# Mutational analysis of a nanobody designed against GK2958

The target was GK2958, a UPF0349 family protein from *Geobacillus kaustophilus*.

Target sequence: MLPIIEFCISNLASGSYKAMEMLEKDPNLDIIEYSCLSYCTRCAETLFALVNGEFVSGETPEQLVENIYRHLEENPMF

Starting nanobody sequence: QVQLQESGGGLVQPGSSLRLSCAASGFTSYYAIMAWVRQAPGKGPEWVSSIIVGIGLPWYATSVKGRFSISRDNPSKTLYLQMNSLRPEDSAVYYCARTKGGYGSTDFDYRGQGTQVTVSS

Computed backbone of the complex, before any changes:
């Protein structure tokens, strides 16, 4: 089962799309876009994604990608 | 147990190239992020470059972008740093490491003993 990385469309427009593009190079991730992830207030404040349903954020697209991979490494799937 | 050993450093003139190697044993995580970090005398550690081991996706500090290239060879478990157009300010002990933190972190789970790079005319 692949890790699921979920992006909010409005957060993509705010800058997280670069993070999504970097992650799309990894065939071992399942990347999903939604119109709303119920984090609209946080969406204006930071770049973020949900990693297996858990909120992960970053100040830049590169930082977000690194935080996503660190989250996956620290939280291995069974 | 992860063990890292850097090699390939030396004394070179400005504008020269060097390739550093890091031999690794024991690490197997697809999601691991490995890094090169350098430390000049009297200064704190400085992040140089990172790579996602599984897919070979690299990042670089602005000070080295366009000059340095990080890569890996997964069958031989070796990490490389190709350093071109070397400058005196690149002089440092270079470490390969598995970092604990996010982007640009110099906080380590594991690192090697380092290899000295000296760029001097």
């Amino acid at each position: 089962m692949l890790p699921i990385i979920e992006f909010c469309i409005s957060n993509l427009a705010s800058g997280s799309y670069k993070a999504m593009e970097m992650l799309e190079k990894d065939p071992n991730l399942d990347i999903i876009e939604y119109s709303c992830l119920s984090y609209c207030t946080r969406c204006a404040e930071t770049l973020f994604a949900l990693v297996n349903g858990e909120f992960v954020s970053g100040e830049t697209p590169e930082q977000l990608v690194e935080n996503i991979y660190r989250h996956l490494e620290e939280n291995p799937m069974f | 147990q992860v063990q890292l050993q850097e090699s390939g450093g030396g004394l070179v003139q400005p504008g020269s190239s060097l390739r550093l190697s890091c031999a690794a044993s024991g690490f197997t995580s697809y999601y691991a992020i490995m890094a090169w970090v350098r430390q000049a005398p009297g200064k704190g550690p400085e992040w140089v470059s990172s790579i996602i081991v599984g897919i070979g996706l690299p990042w670089y500090a602005t000070s080295v972008k366009g000059r340095f290239s990080i890569s890996r060879d997964n069958p031989s478990k070796t990490l490389y740093l190709q350093m071109n157009s070397l400058r005196p300010e690149d002089s440092a002990v270079y470490y390969c490491a598995r970092t604990k933190g996010g982007y640009g972190s110099t906080d380590f789970d594991y690192r090697g003993q380092g290899t000295q790079v000296t760029v001097s005319s």

The site comprised the target's helical residues M22, K25, E62, V65, E66, Y69, R70, L72, E73 and E74, and its loop residues P3, D26, N28 and L29. Numbering runs sequentially along each chain and follows no antibody scheme.

All structures and binding changes described here were computed, not measured. The starting nanobody, which could not be placed reliably on the target, was the first baseline, and each candidate was built on the best design so far.

## 1. G102S/Y103H

Both mutations lay in CDR3, where G102 and Y103 had no assignable contacts. For this binder, G102S/Y103H was predicted to help binding, and it became the baseline. H103 packed against target E66 and hydrogen-bonded to it through both backbone and side chain, while S102 grazed target E66 and R70. Histidine's ability to donate a hydrogen bond to a carboxylate may have anchored the loop, although the mutations were not tested separately.

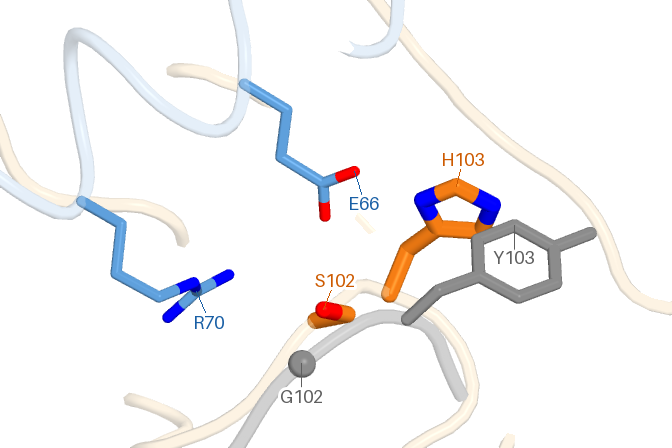
G102S/Y103H near target E66 and R70, with the old binder laid onto the new pose (old side chains gray, new ones orange, target residues blue). Only one of the repeated predictions is pictured each time, with dashes for its possible hydrogen bonds; the text counts only contacts that most of the models share.

## 2. Y30R/S102F

In CDR1, Y30 had packed against and hydrogen-bonded to target D26 and N28; in CDR3, S102 had grazed target E66 and R70. The model suggested that Y30R/S102F left affinity far lower than before. No reliable pose remained. Either the loss of tyrosine's bonds or the bulk of phenylalanine beside binder H103 could have been responsible.

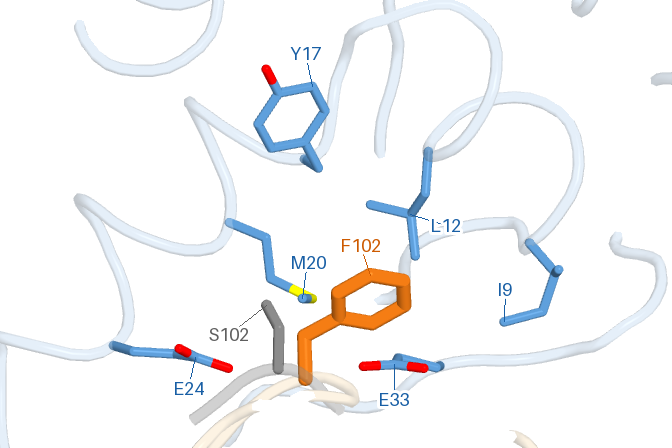
S102F with target I9, L12, Y17, M20, E24 and E33, the old binder laid onto the new pose.

## 3. Y30D/I52L

This candidate replaced Y30, the partner of target D26 and N28, and CDR2 residue I52, which rested on target V65 and Y69. Upon Y30D/I52L, the complex was predicted to form far less readily. The binder could no longer be placed with confidence. Aspartate may have been repelled by target D26, and leucine may have fitted the helix less well.

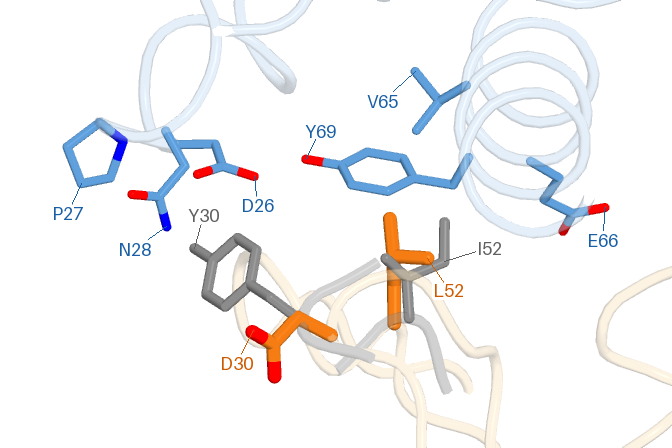
Y30D/I52L with target D26, N28, V65 and Y69.

## 4. I52L/T106L

I52L altered the residue lying against target V65 and Y69, while T106L changed a CDR3 position without steady contacts. The pair impaired predicted binding. The pose was again uncertain. Two losses involving I52L suggested that isoleucine's branching suited this hydrophobic patch, but neither isolated the mutation.

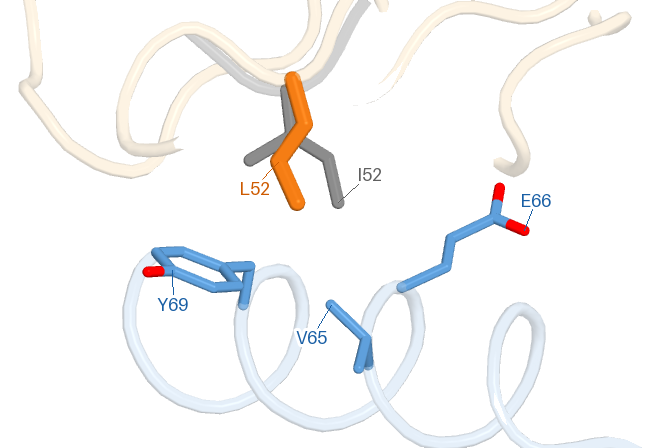
I52L with target V65, E66 and Y69.

## 5. Y30R/G54A

Y30 had bonded to target D26 and N28, whereas G54 in CDR2 had no lasting contact. With Y30R/G54A, the resulting nanobody was a tighter predicted binder than the baseline, and replaced it. A54 now packed on target Y69. R30 kept only packing against target N28, and binder Y31 and K100 lost hydrogen bonds to target N28 and R70, respectively. A methyl group against the aromatic ring plausibly outweighed these losses, though G54A was not tested alone.

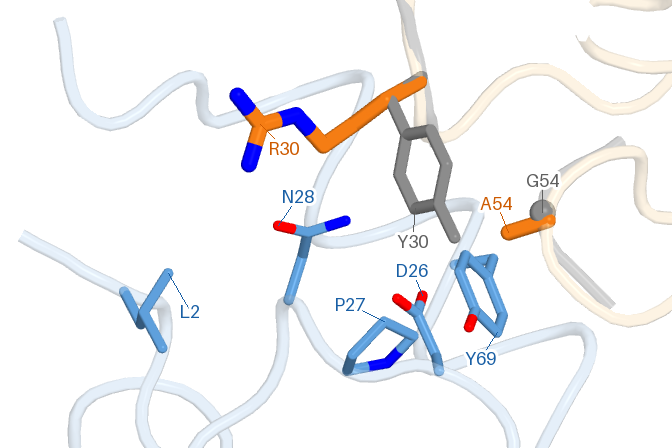
Y30R/G54A with target D26, N28 and Y69.

## 6. I33R/P58T

I33 in CDR1 had lightly touched target E66 and Y69, and P58 in CDR2 had no steady partner. Following I33R/P58T, the target was expected to be bound slightly worse than by the baseline. R33 formed a salt bridge with target E73 but also pressed against target R70, so repulsion between positive charges may have cancelled the benefit. T58 made no steady contact, and binder R30 gained a hydrogen bond to target N28.

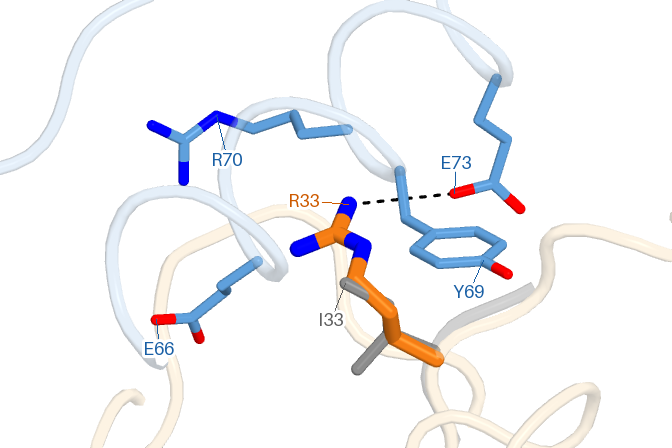
I33R with target E66, Y69, R70 and E73.

## 7. T99N

T99 in CDR3 had no persistent contact with the target. For this binder, T99N was computed to be roughly binding-neutral, and it was not retained. Binder N99 and K100 gained backbone hydrogen bonds to target R70, and binder R30 bonded to target N28, while binder L57 lost its packing on target E62. Exposed hydrogen bonds compete with water, which may explain the lack of gain.

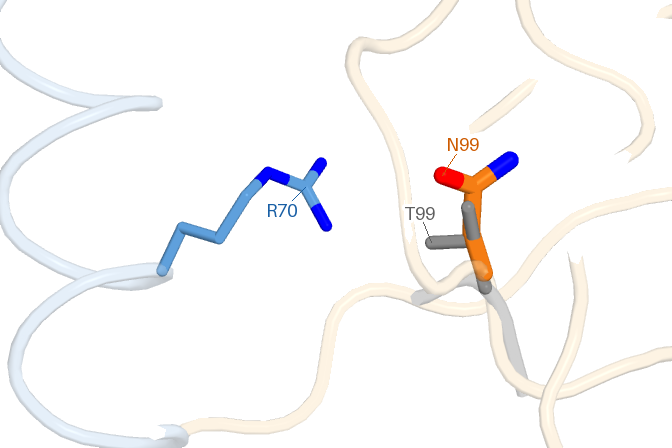
T99N with target R70.

## 8. I33R

Here I33, in marginal contact with target E66 and Y69, was mutated alone. The model suggested that I33R left affinity lower than before. R33 made salt bridges with target E66 and E73 but again lay against target R70. Binder I55 lost its packing on target Y69, as did binder H103 on target E66. Charge repulsion and disturbed packing probably cost more than the salt bridges returned.

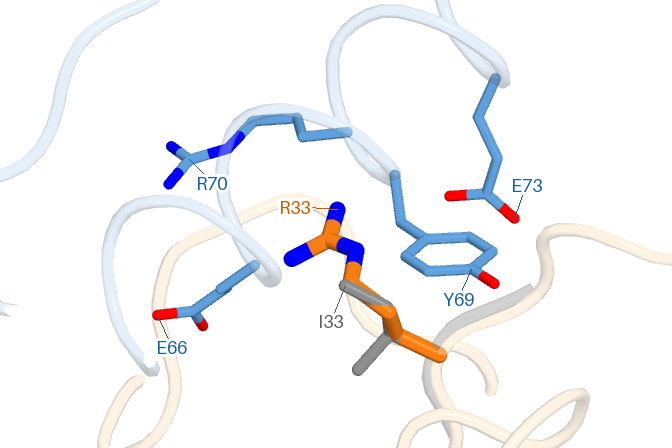
I33R with target E66, Y69, R70 and E73.

## 9. I33R/F108Y

The same mutation beside target E66 and Y69 was combined with a change at F108, a CDR3 residue without steady contacts. Upon I33R/F108Y, the modelled complex formed less readily. R33 again met both target E73 and the like-charged R70. Y108 did not engage the target and apparently offered no compensation.

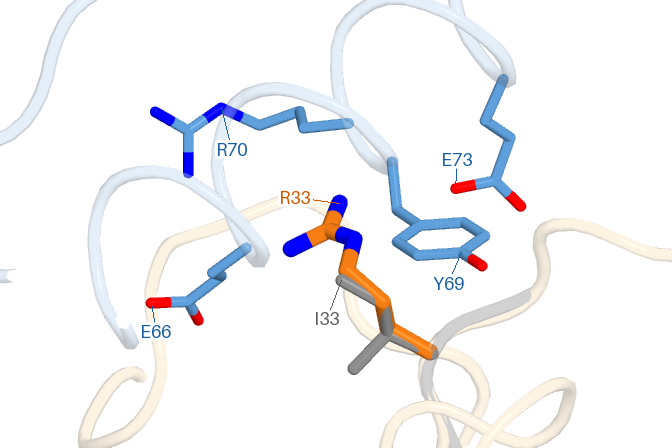
I33R with target E66, Y69, R70 and E73.

## 10. I33R/G104D

I33, which skimmed target E66 and Y69, was next mutated alongside G104, a CDR3 residue with no stable partner. I33R/G104D scarcely moved predicted binding, and the baseline stood. R33 lay against target R70 and paired with target E73, on which binder S29 now packed. Comparison with I33R alone suggested that G104D offset the penalty, perhaps by balancing charge, but D104 made no steady contact that would explain this.

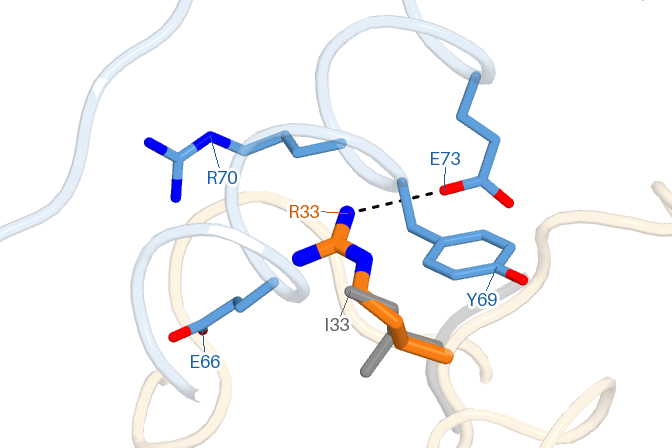
I33R with target E66, Y69, R70 and E73.

## 11. Y31N/I55S

Y31 in CDR1 had packed on target P3, Y69 and L72, and I55 in CDR2 on target M22, K25, D26 and Y69. With Y31N/I55S, the resulting nanobody was a far looser predicted binder than the baseline. It had no dependable pose. Small polar side chains probably could not replace the nonpolar surface that was removed, although each mutation's share remained unknown.

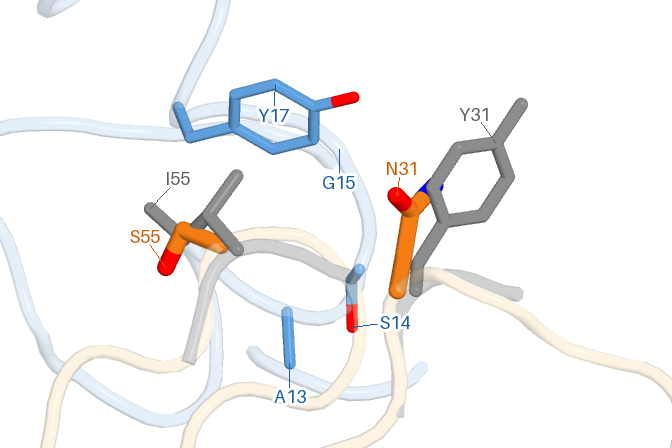
Y31N/I55S with target A13, S14, G15 and Y17, the old binder laid onto the new pose.

## 12. R30Y/H103Y

R30 had rested on target N28, while H103 held target E66 through packing and hydrogen bonds. Following R30Y/H103Y, which restored both starting residues, the target was expected to be bound worse than by the baseline. Y30 recovered its bonds to target D26 and N28, but Y103 kept only the backbone bond to target E66, and binder L57 left target E62. Loss of the histidine's side-chain contacts was a plausible cause.

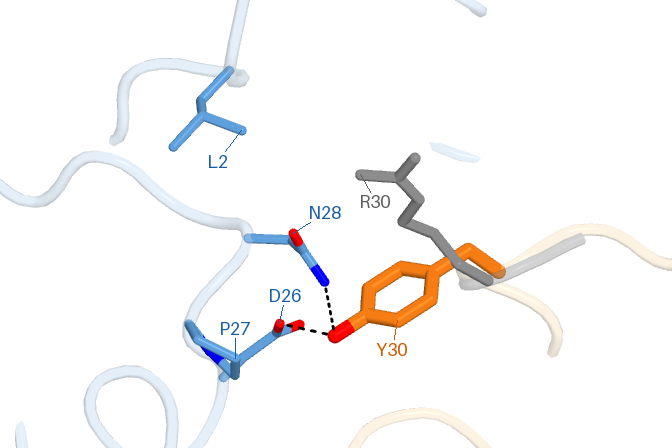
R30Y with target L2, D26, P27 and N28.

## 13. R30Y/H103R

This candidate again replaced R30, beside target N28, and H103, the partner of target E66. For this binder, R30Y/H103R was predicted to hinder binding. Y30 regained its contacts with target D26 and N28, whereas R103 kept only the backbone bond to target E66 and formed no salt bridge. Histidine's size and geometry therefore seemed more useful here than positive charge, although R30Y confounded both comparisons.

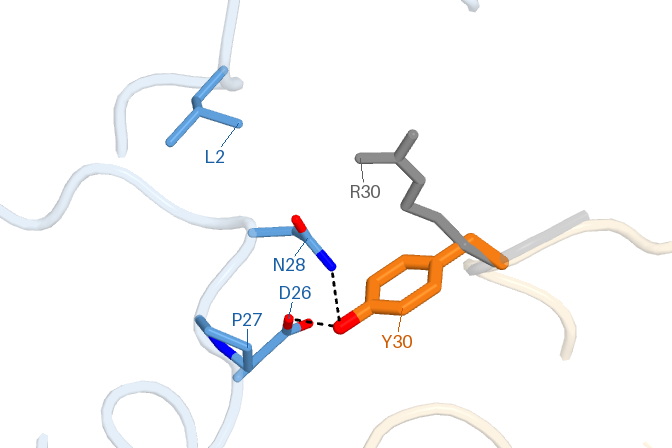
R30Y with target L2, D26, P27 and N28.

## 14. R30N

R30, packed against target N28, was exchanged for the shorter, neutral asparagine. The model suggested that R30N left affinity slightly higher than before, and it became the baseline. N30 only brushed target D26 and N28, but neighbouring Y31 regained its hydrogen bond to the backbone of target N28 and packed on target L29. The small gain may thus have been indirect, arising from better seating of Y31.

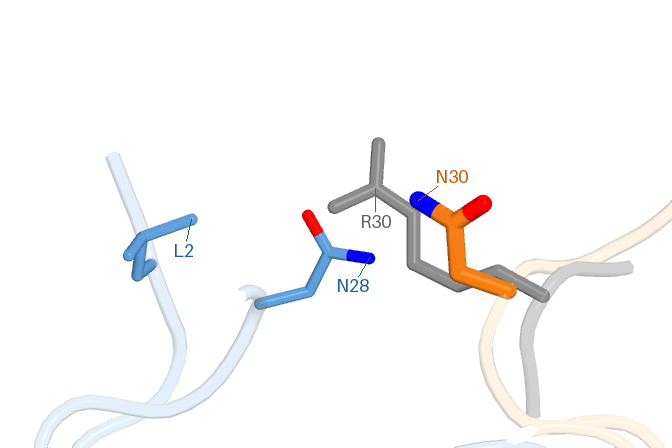
R30N with target L2 and N28.

## 15. L57R/H103F

L57 in CDR2 had packed on target M22, E62 and V65, and H103 had bonded to target E66. Upon L57R/H103F, the complex was predicted to form far less readily. No trustworthy pose emerged. Arginine put a charge at a position facing a partly hydrophobic patch, and phenylalanine lacks histidine's side-chain donor, so either could have contributed.

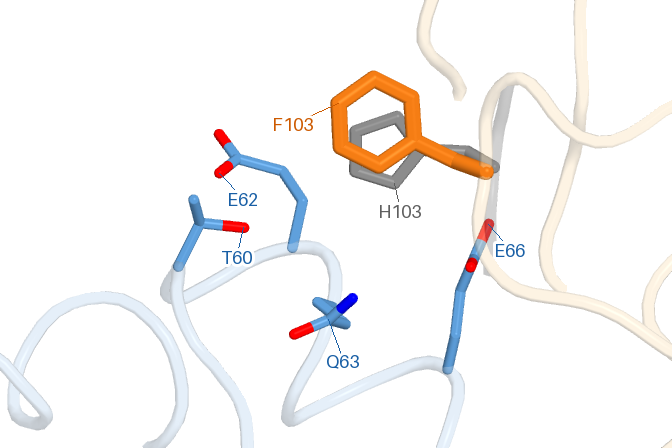
H103F with target T60, E62, Q63 and E66, the old binder laid onto the new pose.

## 16. N30Y/Y31F

N30 had brushed target D26 and N28. Y31 had packed among target P3, N28, L29, Y69 and L72, and bonded to the N28 backbone. N30Y/Y31F left predicted binding about where it was, and was not carried forward. F31 kept most of the packing but lost the hydrogen bond, while Y30 bonded to target D26 and N28. Other contacts shifted in both directions. An aromatic ring at position 31 appeared sufficient, at least with tyrosine beside it.

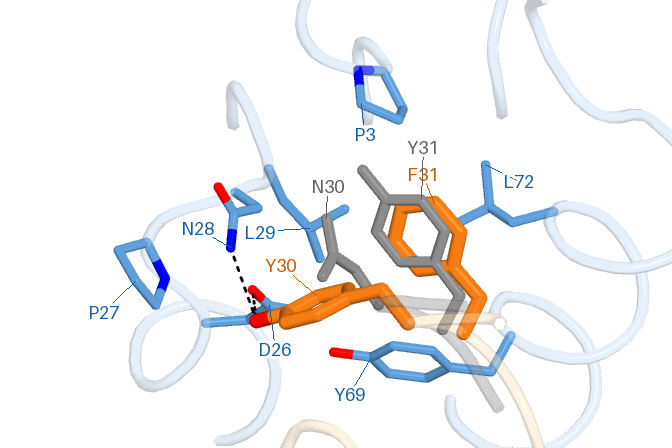
N30Y/Y31F with target P3, D26, N28, L29, Y69 and L72.

## 17. F27Q/I33W

In CDR1, F27 had no steady target contact, and I33 packed on target Y69 in this baseline. With F27Q/I33W, the resulting nanobody was a far looser predicted binder than the baseline. W33 packed on target E66 instead, binder Y31 lost its contact with target P3 and its bond to target N28, and binder S29 lost its bond to target E73. The bulky indole may have displaced CDR1, although Q27, still without target contacts, could also have weakened the loop's internal packing.

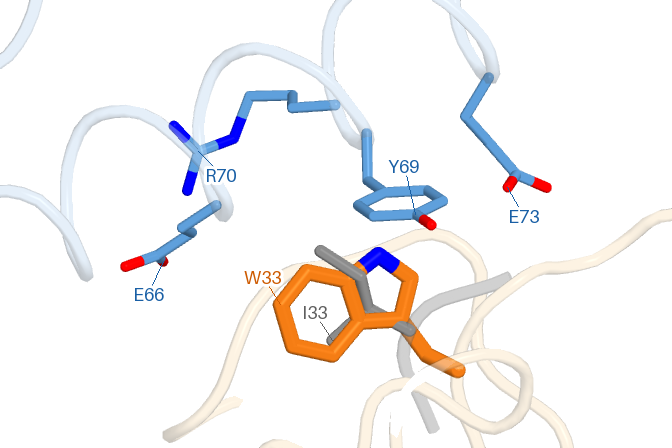
I33W with target E66, Y69, R70 and E73.

## The best design and the preferences of the site

Candidate 14 was the best design. It carried Y30N/G54A/G102S/Y103H relative to the start and was predicted to bind far better, with a moderately confident interface.

Final sequence: QVQLQESGGGLVQPGSSLRLSCAASGFTSNYAIMAWVRQAPGKGPEWVSSIIVAIGLPWYATSVKGRFSISRDNPSKTLYLQMNSLRPEDSAVYYCARTKGSHGSTDFDYRGQGTQVTVSS

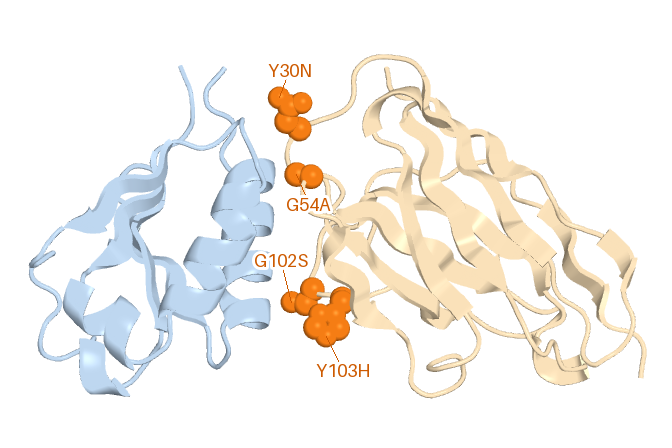
The final complex, with the target pale blue, the binder pale orange and side chains that differ from the start as orange spheres.

The predictions favored a nonpolar cluster around target Y69: an aromatic ring at binder position 31, isoleucines at 33, 52 and 55, and alanine at 54. Binder L57 extended this surface to target M22 and V65, and binder W59 lay against target E62 and E66. Polar contacts completed the interface, with binder H103 bonded to target E66, binder S102 to target R70, and binder S29 and R98 to target E73. Binder position 30 was more permissive, with asparagine slightly preferred to arginine.

The predictions disfavored arginine at binder position 33, near target R70, even when it formed salt bridges. On the weaker evidence of paired mutations, they also disfavored these binder changes: aspartate at 30, tryptophan at 33, leucine at 52, phenylalanine at 102, small polar residues at 31 and 55, arginine at 57, and replacement of H103. Overall, they favored preserving close packing and the histidine contact over adding further hydrogen bonds or charges.